Researcher: The target is a BON domain-containing protein from a Planctomycetales bacterium, possibly just one domain of it: MPALLNPNAPLLLNEVVNDLLQTSQDLQVRQVHCQTSGSELVLRGCVASFDTKQLAQHIATAACGMRQISNEIVVLPG

The starting design is an antibody Fv: VH: QVQLVQSGAEVKKPGASVKVSCKASGYTFTDHVIHWVRQAPGQGLEWMGWIDPKDGSTNYTQMFQGRVTMTRDTSISTAYMEVSRLRSDDTAVYYCARINFFQLEYDDLTVWGKGTTVTVSS VL: QSALTQPPSASGSPGQSVTISCTGTSSGGGRLVVVSWYQQHPGKAPKLMIYEDSKRASGVPDRFSGSKSGNTASLTVSGLQAEDEADYYCSSPGSLGGVVFGGGTKLTVL

Predicted complex (target, then binder):
Amino acid sequence: MPALLNPNAPLLLNEVVNDLLQTSQDLQVRQVHCQTSGSELVLRGCVASFDTKQLAQHIATAACGMRQISNEIVVLPG
Amino acid sequence: QVQLVQSGAEVKKPGASVKVSCKASGYTFTDHVIHWVRQAPGQGLEWMGWIDPKDGSTNYTQMFQGRVTMTRDTSISTAYMEVSRLRSDDTAVYYCARINFFQLEYDDLTVWGKGTTVTVSS
Amino acid sequence: QSALTQPPSASGSPGQSVTISCTGTSSGGGRLVVVSWYQQHPGKAPKLMIYEDSKRASGVPDRFSGSKSGNTASLTVSGLQAEDEADYYCSSPGSLGGVVFGGGTKLTVL
Repeated sequence: MPALLNPNAPLLLNEVVNDLLQTSQDLQVRQVHCQTSGSELVLRGCVASFDTKQLAQHIATAACGMRQISNEIVVLPG
Repeated sequence: QVQLVQSGAEVKKPGASVKVSCKASGYTFTDHVIHWVRQAPGQGLEWMGWIDPKDGSTNYTQMFQGRVTMTRDTSISTAYMEVSRLRSDDTAVYYCARINFFQLEYDDLTVWGKGTTVTVSS
Repeated sequence: QSALTQPPSASGSPGQSVTISCTGTSSGGGRLVVVSWYQQHPGKAPKLMIYEDSKRASGVPDRFSGSKSGNTASLTVSGLQAEDEADYYCSSPGSLGGVVFGGGTKLTVL
């Protein structure tokens, strides 16, 4: 259990944002994933509407106020 | 240094509107959202919403949807918050703030304005 | 009701320790994923004390400490001093992309 061998691991922004996305009431937002890439916070996933894409971005923005969010979520309407 | 300087106190009658300004300095205005938070006398902090100065997009709490308008003027690094159809229970101190839950860069500090007292009375 | 529950008041005598809790609720926004704590004296703007659950803001004395376990965060003020008498608020990002504040705790130094 390698992860349990580091109980004092720092609080990571991408993990907090992923936790917020996973607690959303919107089921598609729960499938969005956040990664760090250099100095950017990158959102990826596939959703059915632009409104859902924007909700995911708002959730990330609220957590960090981060000016370097890259929203790479793909919208594939039904 | 990062500062948020708010406009002065306002006295309004019920039914009027109030527009509070928040001038930012010491950082690149478009790099951080501006939050608005109010506090009625003897009460807690109540988040109203935020504006992203880069594109003007907003996120309002449900209670204020339809009564609050947040705008900005990037040429003078100033955010605005307007509440319409004021009621006596809108009497409060209104704060602007940069709120960050993480400090990723030196200039990511959380900063509050000093507040603007809005009194609504007949 | 606030999505983050704090006791409305807390008290202690000078030199003692007091702990203020902050608990997320499923009815009010769910999981408490990251927490900041603010101190507010009467007539003043809130002052950031703790961010990232447990990091002290610049200039905050080490007698202020924060922790989080499960869905409950705690602010502990040790070595109480008269100037610690203030209102204290926890805050966390909300599930709809906003910011949530706890209802506040009035700390009285007896």

How does it sit?

Modeller: Every structure and binding effect here is a computed, presumably reasonable guess, not a measurement. H: and L: mark the binder's heavy and light chains, each numbered sequentially, and target residues have no prefix.

The Fv rests mainly on helices. H:F102, H:L104, L:V33 and L:V34 cover a hydrophobic patch around L11, L13, V16 and L20. H:W50 lies against H58 and T61, while H:F101 and L:P93 meet A63. Salt bridges join H:D31 to R67 and L:R31 to D19.

Researcher: Does H:V33H/H:N59L/H:N100W/H:F101Y weaken or strengthen the grip?

Modeller: It is predicted to weaken it. In the parent, H:F101 packs against A63, while the other three only graze the stretch from H58 to G65. The candidate has no reliable pose. Added bulk may crowd that stretch, but no single substitution can be blamed.

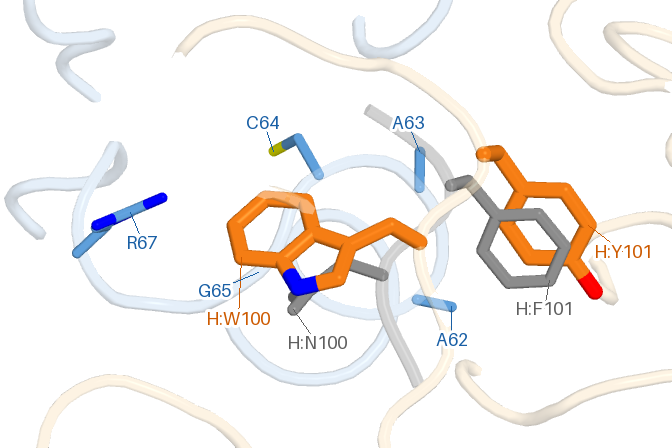
H:N100W and H:F101Y near A62, A63, C64, G65 and R67, with old side chains gray, new ones orange and target residues blue. In every panel, a dashed line is a polar contact in that particular model; the text follows the consensus of the predictions, so the two can differ.

Researcher: What's the likely effect of H:F101V?

Modeller: Likely a large loss in binding. The phenylalanine in CDR-H3 rests on A63, and with valine the complex cannot be placed with confidence. A short, branched side chain may fail to fill that space or support the loop.

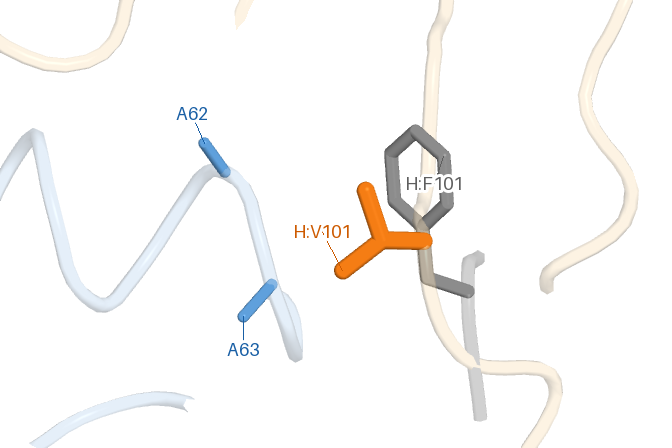
H:F101V beside A62 and A63.

Researcher: With L:L96S, would you call the binder stronger or weaker?

Modeller: Stronger, by prediction, so this becomes the parent. Leucine and serine both just brush L55 and I59, so contacts don't explain it. Perhaps a small polar residue suits this loosely engaged part of CDR-L3.

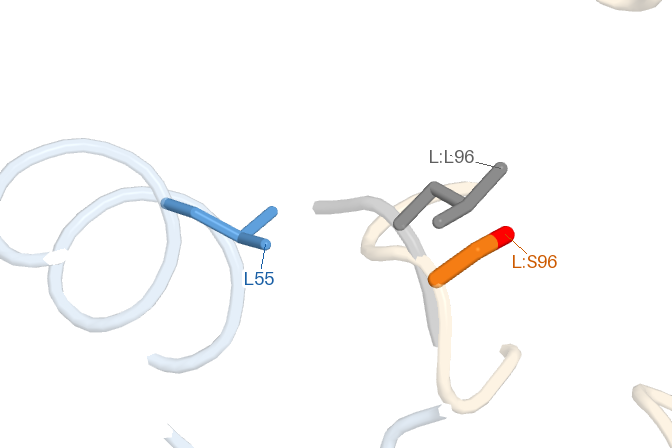
L:L96S near L55.

Researcher: Does L:D53N loosen or tighten the hold?

Modeller: It is expected to tighten it, and it carries forward. The CDR-L2 aspartate has no lasting contact, whereas asparagine lightly touches L12. Removing a charge beside a hydrophobic residue may make approach less costly.

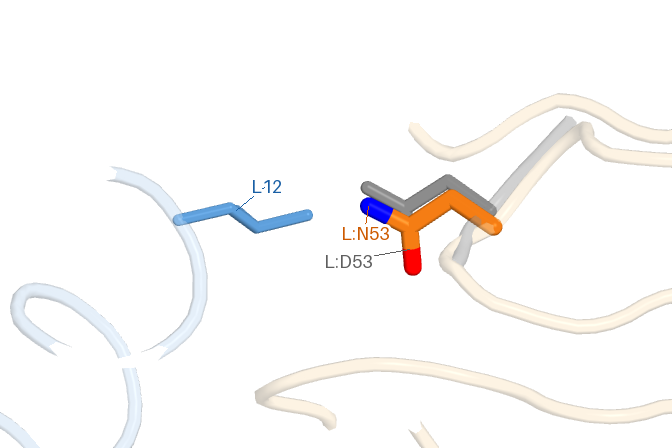
L:D53N near L12.

Researcher: What is H:N59R/H:I99R/L:K55W/L:S96T likely to do?

Modeller: Likely a large loss, with no trustworthy pose. In the parent, H:N59 packs on H58, and there are glancing contacts from H:I99 to G65, L:K55 to N6, and L:S96 to L55 and I59. Two arginines and a tryptophan may be hard to accommodate, though their effects can't be separated.

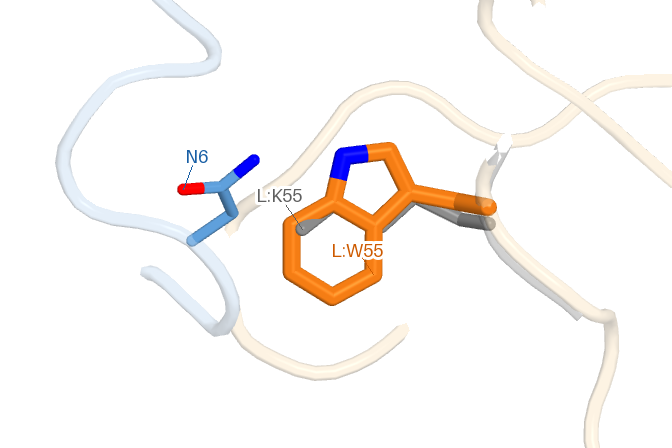
L:K55W near N6, with the candidate laid onto the parent's pose.

Researcher: Would H:D31E/H:N100I/H:E105W/L:V33L make a stronger or weaker binder?

Modeller: Weaker, as modelled, despite added contacts. H:E31 goes from a light touch to a salt bridge and backbone hydrogen bond with R67, and H:D107 also pairs with R67. H:I100 still only skims G65, and L:L33 keeps the valine's partners.

H:W105 spreads over A3, L5, S39, R67 and Q68, but gives up the glutamate's hydrogen bond to S39 and salt bridge to R67. Those polar bonds may be worth more than the packing, although this group can't establish that.

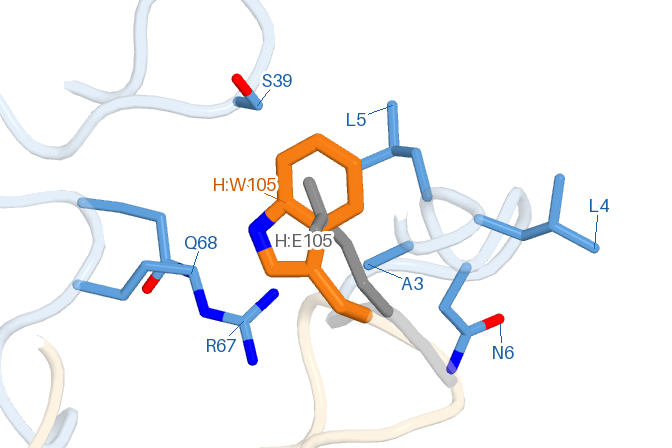
H:E105W among A3, L5, S39, R67 and Q68.

Researcher: Does L:E52Y weaken or strengthen the grip?

Modeller: The prediction is that it weakens it. The CDR-L2 glutamate hydrogen-bonds to N6, while tyrosine merely grazes V16. The carboxylate seems a better partner for the asparagine's amide, and the ring finds little in compensation.

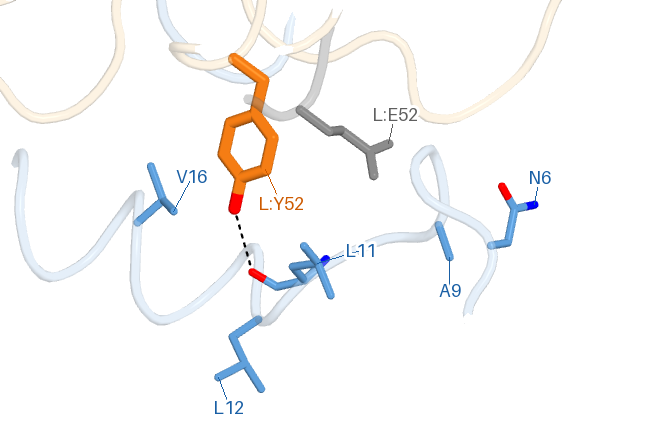
L:E52Y near N6, L12 and V16.

Researcher: What's the likely effect of H:D107Y?

Modeller: Likely a loss in binding. The CDR-H3 aspartate sits at the fringe of R67, and tyrosine makes no consistent contact. Even a loosely placed negative charge probably helps beside that arginine.

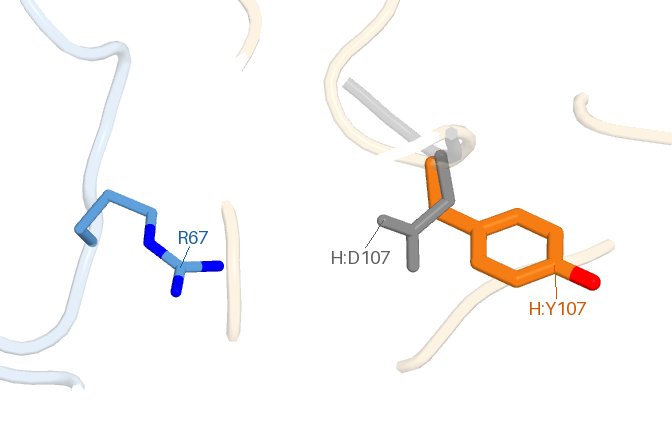
H:D107Y near R67.

Researcher: Stronger or weaker with H:Y106D?

Modeller: Neither; predicted binding is comparable, and the parent stays. Tyrosine lies against L5, while aspartate holds no steady contact. That packing near the target's N-terminus apparently contributes little.

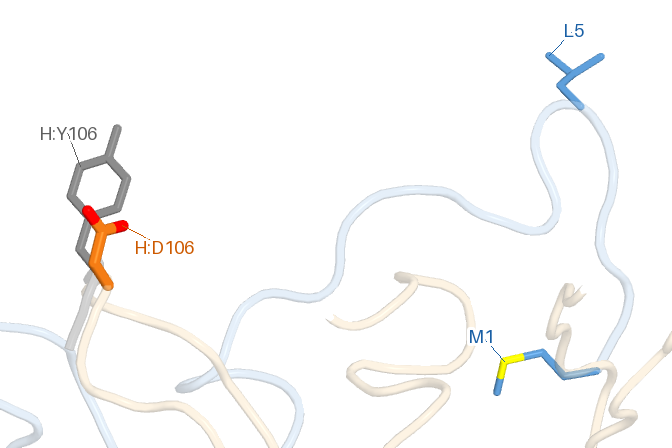
H:Y106D near M1 and L5.

Researcher: Does L:G94T loosen or tighten the hold?

Modeller: It should tighten it, by prediction, and it joins the parent. Threonine only brushes L20, as glycine does, but neighbouring L:S95 now packs against that leucine. Replacing a flexible glycine may settle CDR-L3 against the helix.

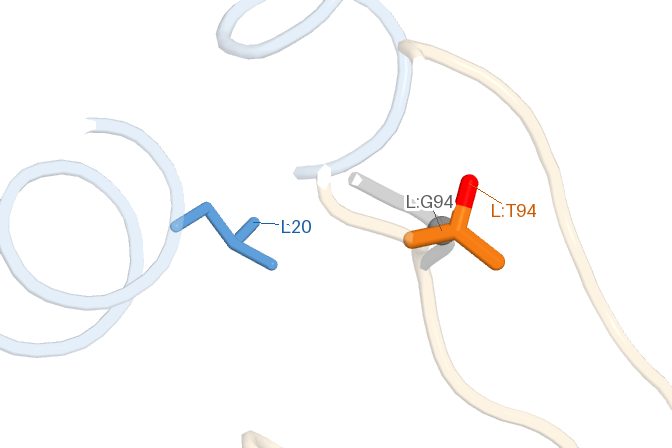
L:G94T beside L20.

Researcher: What would H:F102L likely do?

Modeller: Likely reduce binding. Phenylalanine spans L12, L13 and V16, whereas leucine reaches only the first two, and H:F101 loses its packing on A63. New contacts from L:V33 to D19 and L:E52 to L12 don't make up for it. This patch seems to need the ring's breadth as well as its hydrophobicity.

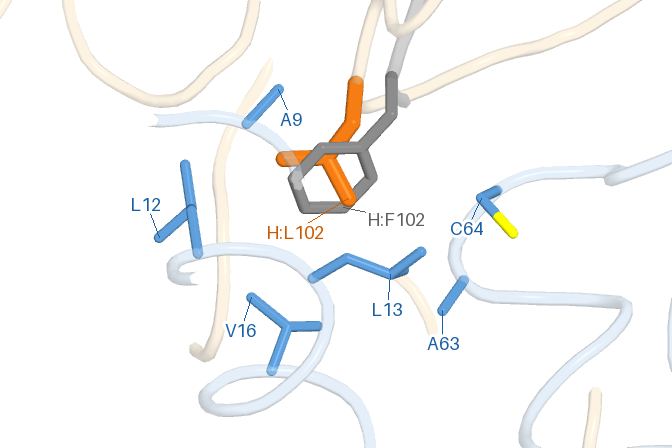
H:F102L among L12, L13, V16 and A63.

Researcher: Would H:W50L give a stronger or weaker binder?

Modeller: Neither; it is computed to be comparable, so tryptophan stays. Leucine in CDR-H2 keeps H58 but loses T61, and packing of L:R31 on T23 and L:P93 on A62 also goes. Meanwhile H:N100 and H:F101 gain hydrogen bonds to the backbone at G65 and A63, respectively. The changes plausibly cancel.

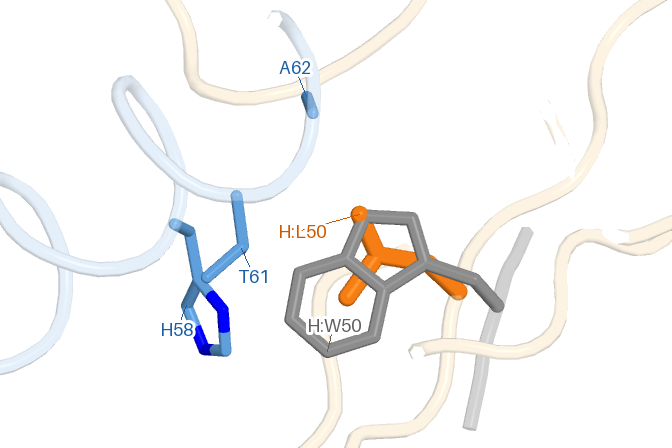
H:W50L beside H58, T61 and A62.

Researcher: Does H:D31T/H:Y106T/L:E52R/L:G97N weaken or strengthen the grip?

Modeller: It is predicted to weaken it greatly, leaving the pose uncertain. In the parent, H:D31 packs on R67, L:E52 bonds to N6, H:Y106 grazes M1, and L:G97 lies close to H58, I59 and A62. Losing the glutamate is suspect, given L:E52Y, and asparagine may be cramped in the glycine's place, but neither is isolated here.

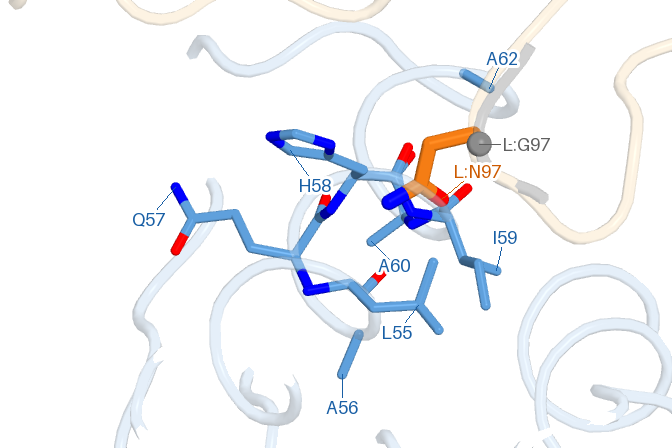
L:G97N near H58, I59 and A62, with the candidate laid onto the parent's pose.

Researcher: What's the likely effect of H:D52N/H:Q103R/L:K55E/L:S95N?

Modeller: Likely a gain in binding, and all four carry forward. H:N52 keeps the aspartate's packing on M66. H:R103 packs on L5, which glutamine only brushes, and H:Y106 rests there too. L:E55 adds a hydrogen bond to N6 while keeping the lysine's packing. L:N95 extends beyond L20 to T23 and S24, bonding to the T23 backbone.

The new hydrogen bonds may help offset the loss of H:F101 packing on A63 and of an H:D108 salt bridge to R67, but the credit belongs to the group.

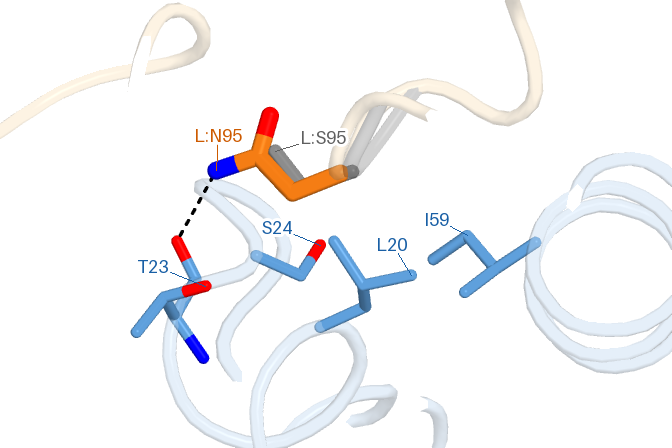
L:S95N beside L20, T23 and S24.

Researcher: With H:N100S, is the binder stronger or weaker?

Modeller: Neither; expected binding is about the same, and the parent is unchanged. Asparagine skims C64 and G65, serine has no stable contact, and H:D108 regains its salt bridge to R67. The asparagine seems to offer the target little directly.

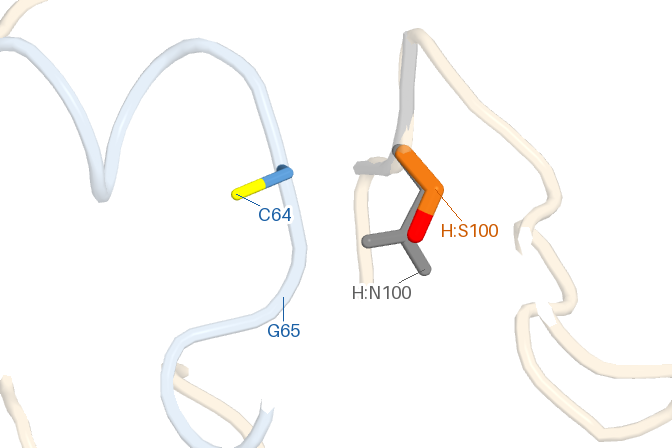
H:N100S near C64 and G65.

Researcher: Does L:N95G loosen or tighten the hold?

Modeller: It is modelled to loosen it. Glycine hydrogen-bonds to T23 through its own backbone but loses the asparagine's packing on L20, T23 and S24. The heavy chain also loses packing on R67, L5 and A9, despite new binder contacts at L11 and D19. The side chain probably helps seat CDR-L3 at the end of the helix.

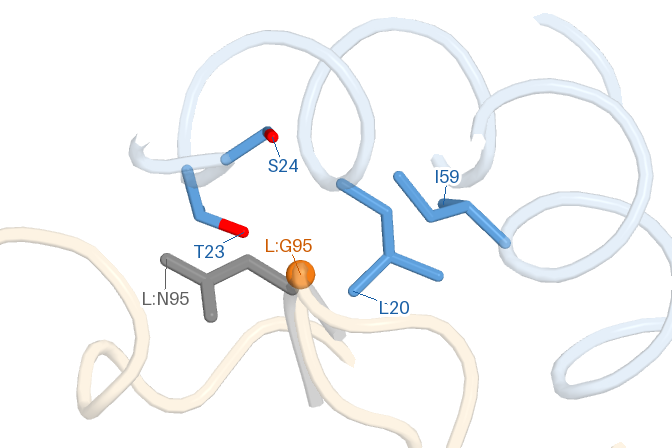
L:N95G beside L20, T23 and S24.

Researcher: Which design comes out best overall?

Modeller: The one carrying H:D52N/H:Q103R/L:D53N/L:K55E/L:G94T/L:S95N/L:L96S, which has a confident interface and is predicted to bind far better than the start: VH: QVQLVQSGAEVKKPGASVKVSCKASGYTFTDHVIHWVRQAPGQGLEWMGWINPKDGSTNYTQMFQGRVTMTRDTSISTAYMEVSRLRSDDTAVYYCARINFFRLEYDDLTVWGKGTTVTVSS VL: QSALTQPPSASGSPGQSVTISCTGTSSGGGRLVVVSWYQQHPGKAPKLMIYENSERASGVPDRFSGSKSGNTASLTVSGLQAEDEADYYCSSPTNSGGVVFGGGTKLTVL

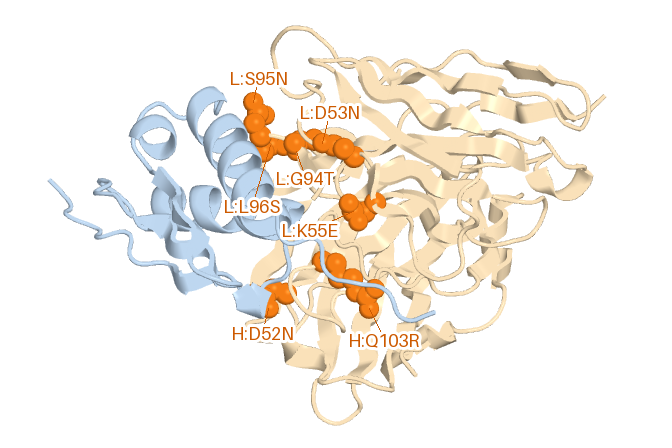
The final complex, with the target pale blue, the binder pale orange and side chains that differ from the start as orange spheres.

Researcher: So what does this target want from a binder?

Modeller: The predictions favor hydrophobic cover over L12, L13, V16 and L20, led by a phenylalanine at H:102 with H:L104, L:V33, L:V34 and L:P93 alongside. They also favor phenylalanine over valine at H:101, even though its packing on A63 comes and goes.

Around that core, they favor acids at L:52 for N6 and H:107 for R67. The best design also pairs L:E55 with N6, H:E105 with S39 and L:R31 with D19, though those aren't tested singly. CDR-L3 does best with threonine at L:94, asparagine at L:95 and a small serine at L:96, and CDR-L2 with a neutral amide at L:53.

H:50, H:100 and H:106 each tolerate a smaller residue. The predictions argue against shrinking the CDR-H3 phenylalanines, having glycine at L:94 or L:95, trading acids near N6 and R67 for aromatic rings, and adding several bulky side chains at once.